# Antibody mutations against a DUF2188 protein

The target is a DUF2188 domain-containing protein from Acetobacteraceae.

Target sequence: MIASRPVDIGGRFVGVAVSSHGGWRFKAVDPVVDDIDGARFDSPAEAARVARLVVQRAQDWVPAAQA

Starting Fv, numbered sequentially along each chain: VH: EVQLVESGGGLVQPGGSLRLSCAASGFTITYGDYNWVRQAPGKGLEWVGEIRTKRNSYTTHYAESVKGRFTISRDDSKNSLYLQMNSLKTEDTAVYYCARDTPYVIDNDGEVIPGVPWGQGTTVTVSS VL: DIVMTQTPLSLSVTPGQPASISCKSSQSLVDRFGYDSLNWVLQKPGQSPQRLIYEASKRFSGVPDRFSGSGSGTDFTLKISRVEAEDVGVYYCMQDLRGFTFGQGTKLEIK

Folding the sequences together gives this model.
């Protein structure tokens, strides 16, 4: 019915790709990716790629600490 | 139809000033970093400088050859970038391009468009 | 300062034959997430530059699969498996780790 795919960048959860008619919509959870909240993508992989590019440009954002 | 359109080029004497504009259409510039790149006649591509997003405090960086003479700015509300060129030299003669850093944009309908093409550029000629 | 060095600077190829262009950077282009910040750009005669490859090996949408990028760190290669007439132009490697820095360009011509 509705599928969802979590999006993690640098070990941190940033949002979810949710299936939508004819594609996928991104739901931002971490504010770093608010810029693409609600954007439509052809696939969860494309949503993750774009999310990573957004995060790469946010110099104050830090990947998850290593355990 | 996402595009970047450069304008403001022209003929200017050495020591003069010129302001270039880069207008975006079909998407907003707000979340992207942008670069100015130039190409002198018969030469290769040369980076001029960059301006970063509001999240990164609109930080700018410049090539050494233009530092102190050129200033990059942006007005996200007007969807435009600018290059203020002062103390122009004949070696600044070139076609000037603006370019977005990332291989995607989100258009005004919320659709992800792969890549934004470089514009046609605007020509600056500095000669007596 | 990151210096980008391309070889060769000029290349003349018979149509249908492969072509290969090397790019070396003075510093590692690996970003904080482990990706190579290396791009390939083509400028066809009389046209604006167009992007071909990002992250060393990933093609931009609409770029034919005869173009492939490889390499990592400081050494990168662009290959064209079968050169076609529309491939004529100047090819630049470009780093985007810190600002942009371009190689000198490789002019590709058809024999």

All structures and outcomes here are computed predictions, untested by experiment.

## Heavy-chain Y31D/R52L, light-chain F33V

Problem: What would you expect these mutations to do to binding?

Solution: Weaken it, the prediction says, so the start remains the incumbent, the best design so far. Originally, heavy-chain Y31 touches target D35, heavy-chain R52 hydrogen-bonds to target R57's backbone, and light-chain F33 nestles among target G10, V55, Q56, W61 and P63. Smaller replacements may lose these contacts, but no reliable pose emerges.

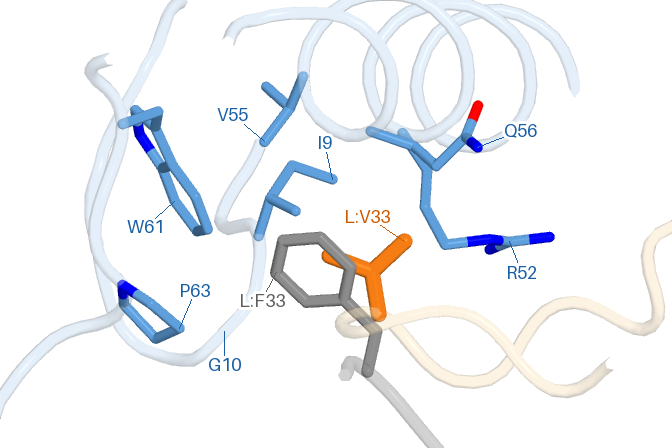
Light-chain F33V near target V55, W61 and P63, with the old side chain gray, the new orange and target residues blue. Each close-up shows one of several predicted models, with close polar atoms joined by dashes; the discussion ignores those that don't recur across predictions.

## Heavy-chain Y31N/G110Y, light-chain E55W

Problem: With only these differences, would predicted binding remain the same?

Solution: No, it would decrease, and the incumbent stays. Tryptophan cannot reproduce light-chain E55's salt bridge to target R52. Heavy-chain contacts with target D35 and the R40 backbone may also suffer, though the variant's placement is uncertain.

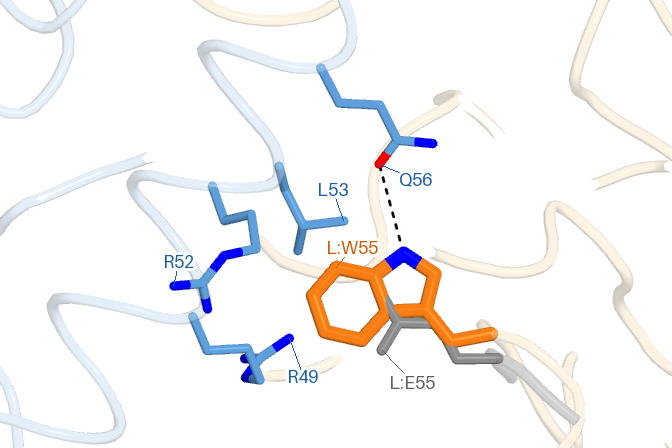
Light-chain E55W near target R49 and R52.

## Heavy-chain Y31L/P103D/Y104E

Problem: Does this step compromise predicted binding?

Solution: Yes, severely, and it is dropped. Heavy-chain Y31 meets target D35, while heavy-chain P103 and Y104 cover target V50, L53 and V54. No dependable pose results, but burying two acids against that hydrophobic helix face is probably costly.

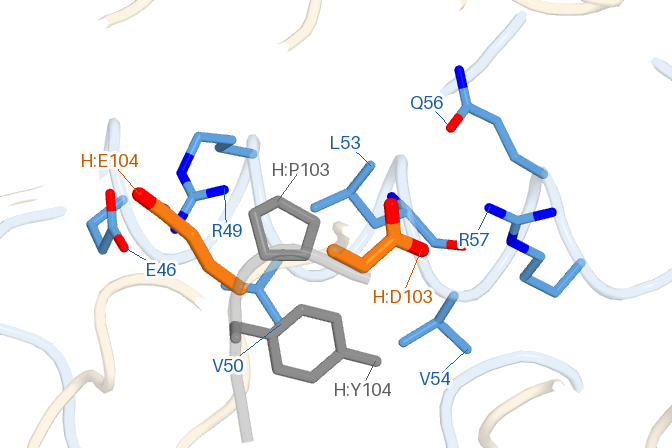
Heavy-chain P103D/Y104E, laid onto the incumbent's pose, near target V50, L53 and V54.

## Light-chain D31L/F33V/E55W

Problem: Do these mutations strengthen binding?

Solution: No, predicted binding gets much weaker, and the incumbent holds. The mutations remove a hydrogen-bond partner for target Q56, the ring against W61 and the charge paired with R52. The resulting arrangement is unclear, and any of these losses could contribute.

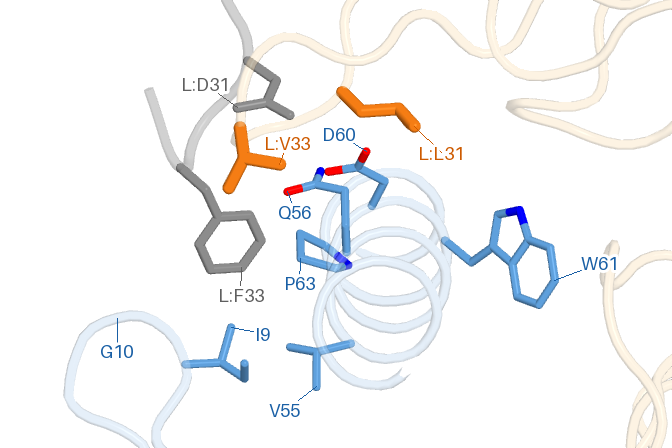
Light-chain D31L/F33V near target Q56 and W61.

## Heavy-chain D33E/D101E, light-chain R32E

Problem: Does predicted binding rise after this step?

Solution: No, it falls sharply, so nothing carries forward. Heavy-chain D33 grazes target R57, and heavy-chain D101 salt-bridges it. Light-chain R32 hydrogen-bonds to the target backbone at V55, A58, Q59 and W61. Glutamate probably suits those carbonyls poorly, although the variant cannot be placed reliably.

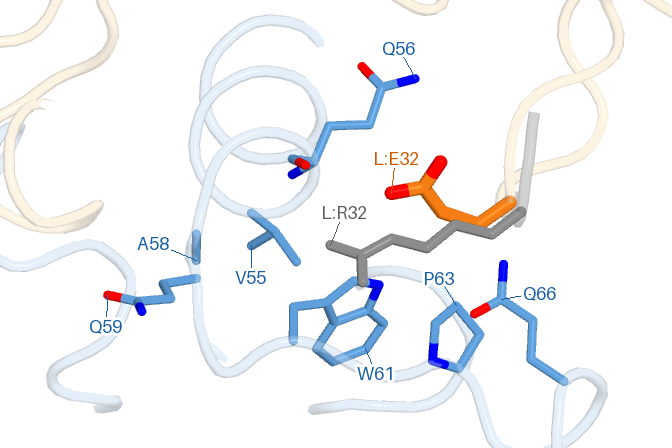
Light-chain R32E near target V55, A58 and W61.

## Heavy-chain T102F/P103V, light-chain D96N

Problem: What's the likely effect?

Solution: No real change is predicted, and the incumbent stays. Heavy-chain T102 only brushes target R57, whereas F102 reaches target L53 and V54. Heavy-chain V103 preserves proline's contact with L53. Light-chain N96 trades a salt bridge to target R57 for a backbone hydrogen bond, while heavy-chain E50 gains a bridge there. Gains and losses may cancel.

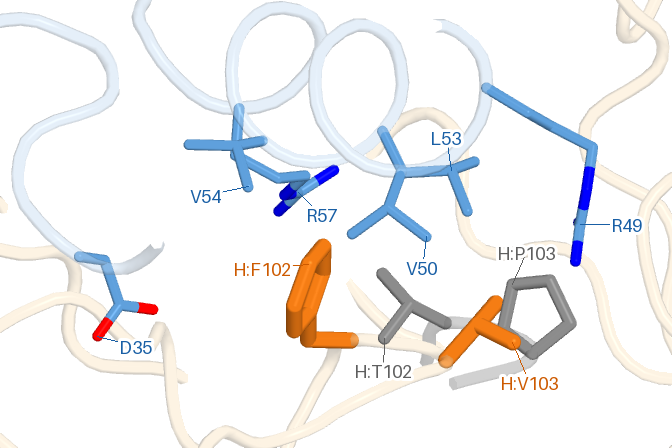
Heavy-chain T102F/P103V near target L53, V54 and R57.

## Light-chain F33D/D36N/F100Y

Problem: What would you expect to happen to binding, if anything?

Solution: It is predicted to weaken greatly, and the variant is discarded. Light-chain D36 and F100 have no consistent target partners, so suspicion falls on replacing F33's ring with a charge beside target V55 and W61. No trustworthy pose confirms this.

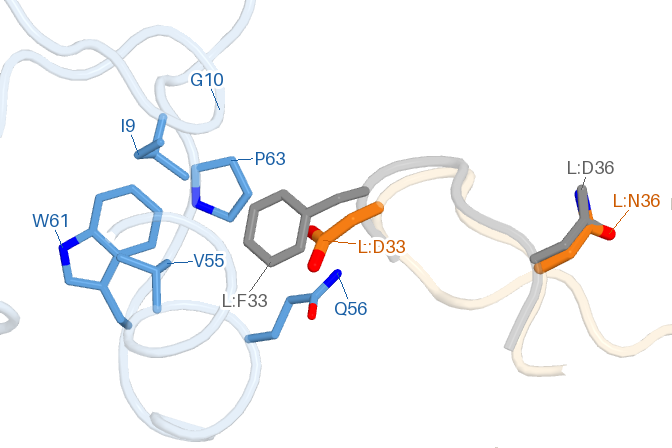
Light-chain F33D/D36N, laid onto the incumbent's pose, with target V55 and W61.

## Heavy-chain N56S/Y104M, light-chain Y35Q

Problem: Would predicted binding remain the same after these mutations?

Solution: No, it would decrease, leaving the incumbent in place. Heavy-chain N56 bonds to the target backbone at R57 and Q59, which serine may not reach. Aromatic rings against target L53 and R52 also disappear. The new geometry is unresolved.

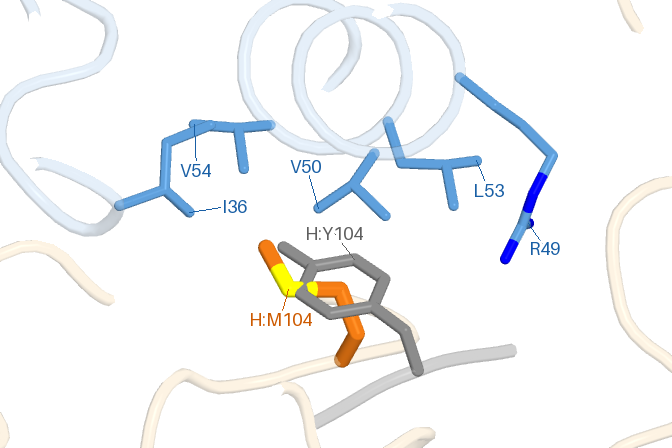
Heavy-chain Y104M near target V50, L53 and V54.

## Heavy-chain N56R, light-chain R32Q/Y35L

Problem: Does this combination compromise predicted binding?

Solution: Yes, greatly, and it is set aside. Heavy-chain N56 and light-chain R32 both hold the target backbone around Q59, while light-chain Y35 rests against target R52. Reshaping all three may disrupt that fit, but no clear pose shows how.

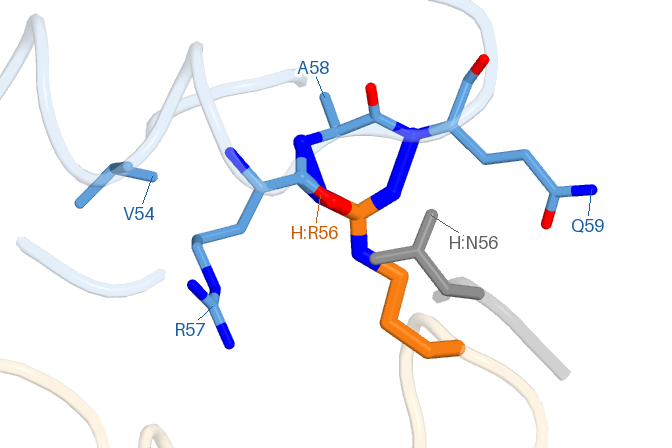
Heavy-chain N56R near target R57 and Q59.

## Heavy-chain Y31F/G110K, light-chain R32S

Problem: Does this step strengthen binding?

Solution: Yes, predicted binding strengthens, and this variant becomes the incumbent. Heavy-chain F31 still touches target D35, and heavy-chain K110 keeps glycine's backbone bond to target R40. Light-chain S32 replaces arginine's backbone network with a hydrogen bond to target Q56. The pose shifts, and heavy-chain R55 exchanges its salt bridge to target D60 for a bond to target P31's backbone. These contacts do not clearly explain the gain.

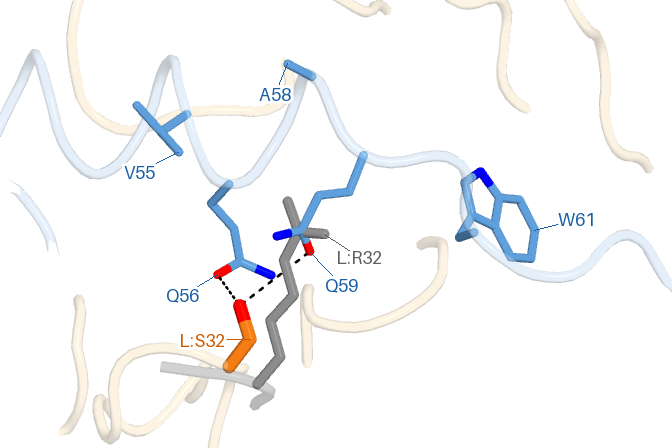
Light-chain R32S near target Q56 and W61.

## Heavy-chain Y104Q/V112I, light-chain Y35W

Problem: Determine whether predicted binding rises.

Solution: No, it falls steeply, and the incumbent stands. Heavy-chain Y104 covers target V50 and L53, heavy-chain V112 meets target R40 and F41, and light-chain Y35 touches target R52. Polar glutamine may suit its patch poorly, or the larger replacements may crowd theirs. The pose is uncertain.

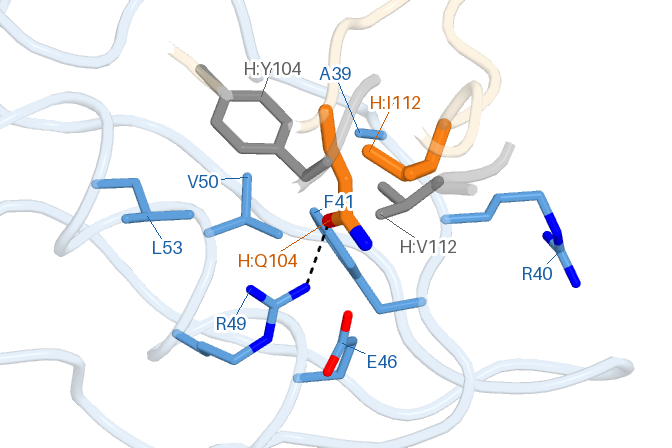
Heavy-chain Y104Q/V112I near target F41, V50 and L53.

## Light-chain F33N/D36N/K58N

Problem: What's the likely effect of these asparagines?

Solution: A large predicted loss, so none is kept. Light-chain F33 contacts target I9, G10, R52, V55 and Q56, whereas its replacement merely grazes Q56. Light-chain position 36 stays unengaged, and K58N removes a like charge near target R52. Lost packing probably outweighs any electrostatic relief.

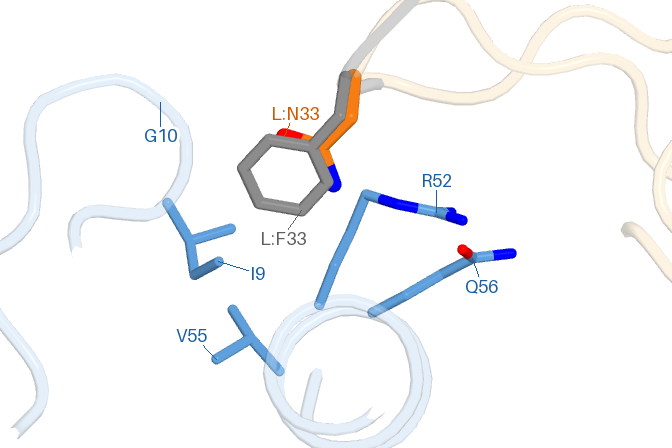
Light-chain F33N near target I9, V55 and Q56.

## Heavy-chain Y34F/K110G, light-chain F33D

Problem: How would you expect binding to respond?

Solution: It is predicted to weaken sharply, and the incumbent remains. Heavy-chain Y34 has no lasting target contact, and glycine at heavy-chain 110 can also bond to target R40's backbone. Losing light-chain F33's packing is the likeliest cause, though no convincing pose forms.

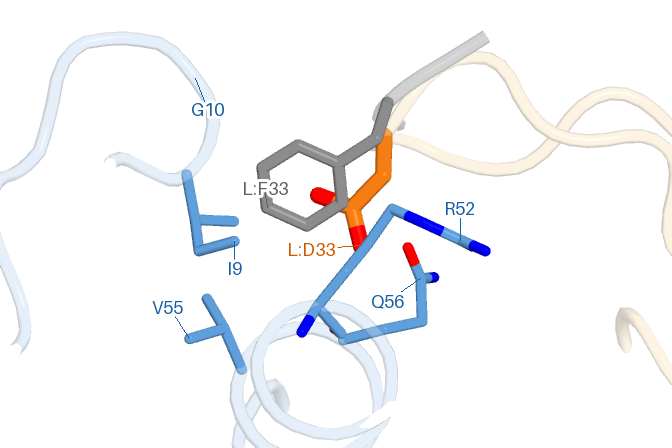
Light-chain F33D, laid onto the incumbent's pose, near target I9 and V55.

## Light-chain S32R/S37W/D96N

Problem: If only these mutations differed from the incumbent, would predicted binding remain the same?

Solution: No, it would increase greatly, making this the new incumbent. Where serine bonds only to target Q56, light-chain R32 engages the target backbone at V55, Q56, A58 and W61 and touches P63. Light-chain position 37, previously unengaged, now lays tryptophan against target Q56 and R57. Light-chain position 96 still only brushes R57. Added bonding and packing plausibly help, but the pose also shifts and no mutation is isolated.

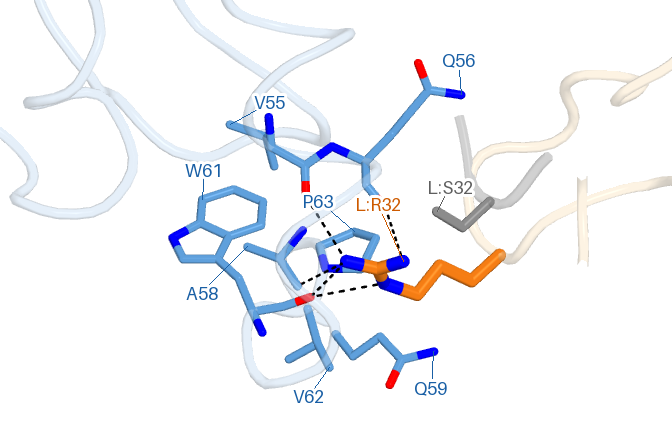
Light-chain S32R near target V55, W61 and P63.

## Heavy-chain K110G, light-chain R32S/K58N

Problem: Does this step compromise predicted binding?

Solution: Yes, and it is not kept. Heavy-chain G110 retains the backbone bond to target R40 but loses lysine's contacts with D37 and G38. Light-chain S32 gives up arginine's backbone bonds and scarcely reaches target P63. Removing light-chain K58's charge near target R52 apparently cannot compensate.

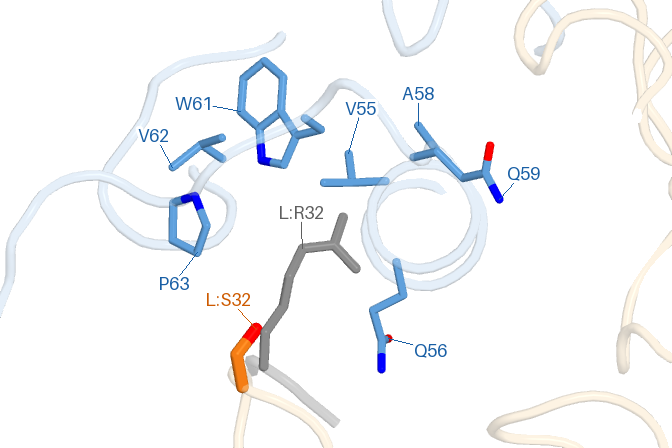
Light-chain R32S near target W61 and P63.

## Heavy-chain P103V, light-chain F33L/W37M

Problem: Do these mutations strengthen binding?

Solution: No, predicted binding gets weaker, and the incumbent stays. Heavy-chain V103 keeps contact with target L53. Light-chain L33 gains target R52 but loses G10, V55 and W61, while light-chain M37 keeps target Q56 but loses R57. Broad rings seem to fit here better than aliphatic side chains.

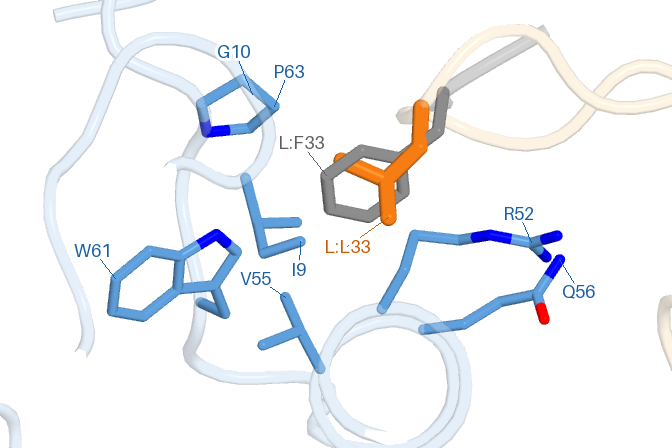
Light-chain F33L near target R52, V55 and W61.

## What this target wants

The best design carries heavy-chain Y31F/G110K and light-chain S37W/D96N. It is predicted to bind far better than the start, with moderate confidence in the modelled interface.

Final sequence: VH: EVQLVESGGGLVQPGGSLRLSCAASGFTITFGDYNWVRQAPGKGLEWVGEIRTKRNSYTTHYAESVKGRFTISRDDSKNSLYLQMNSLKTEDTAVYYCARDTPYVIDNDKEVIPGVPWGQGTTVTVSS VL: DIVMTQTPLSLSVTPGQPASISCKSSQSLVDRFGYDWLNWVLQKPGQSPQRLIYEASKRFSGVPDRFSGSGSGTDFTLKISRVEAEDVGVYYCMQNLRGFTFGQGTKLEIK

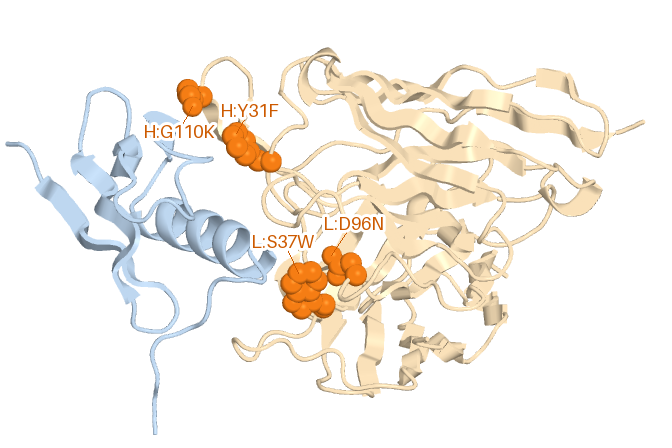
The final complex, with the target pale blue, the binder pale orange and side chains differing from the start as orange spheres.

The predictions favor aromatic packing along the target helix: light-chain F33 against target V55 and nearby W61, light-chain W37 against target Q56 and R57, and heavy-chain Y104 over target V50, L53 and V54.

They also favor hydrogen-bond donors facing the target backbone at heavy-chain N56 and K110 and light-chain R32, although serine at that last position appears in one improved variant. Acids complement the target's arginines, with heavy-chain D101, heavy-chain E111 and light-chain E55 meeting target R57, R40 and R52 respectively.

The predictions discourage smaller or polar residues at light-chain 33, acids on the hydrophobic helix face, and tryptophan at light-chain 55. Because every step combines mutations, these individual preferences remain inferences.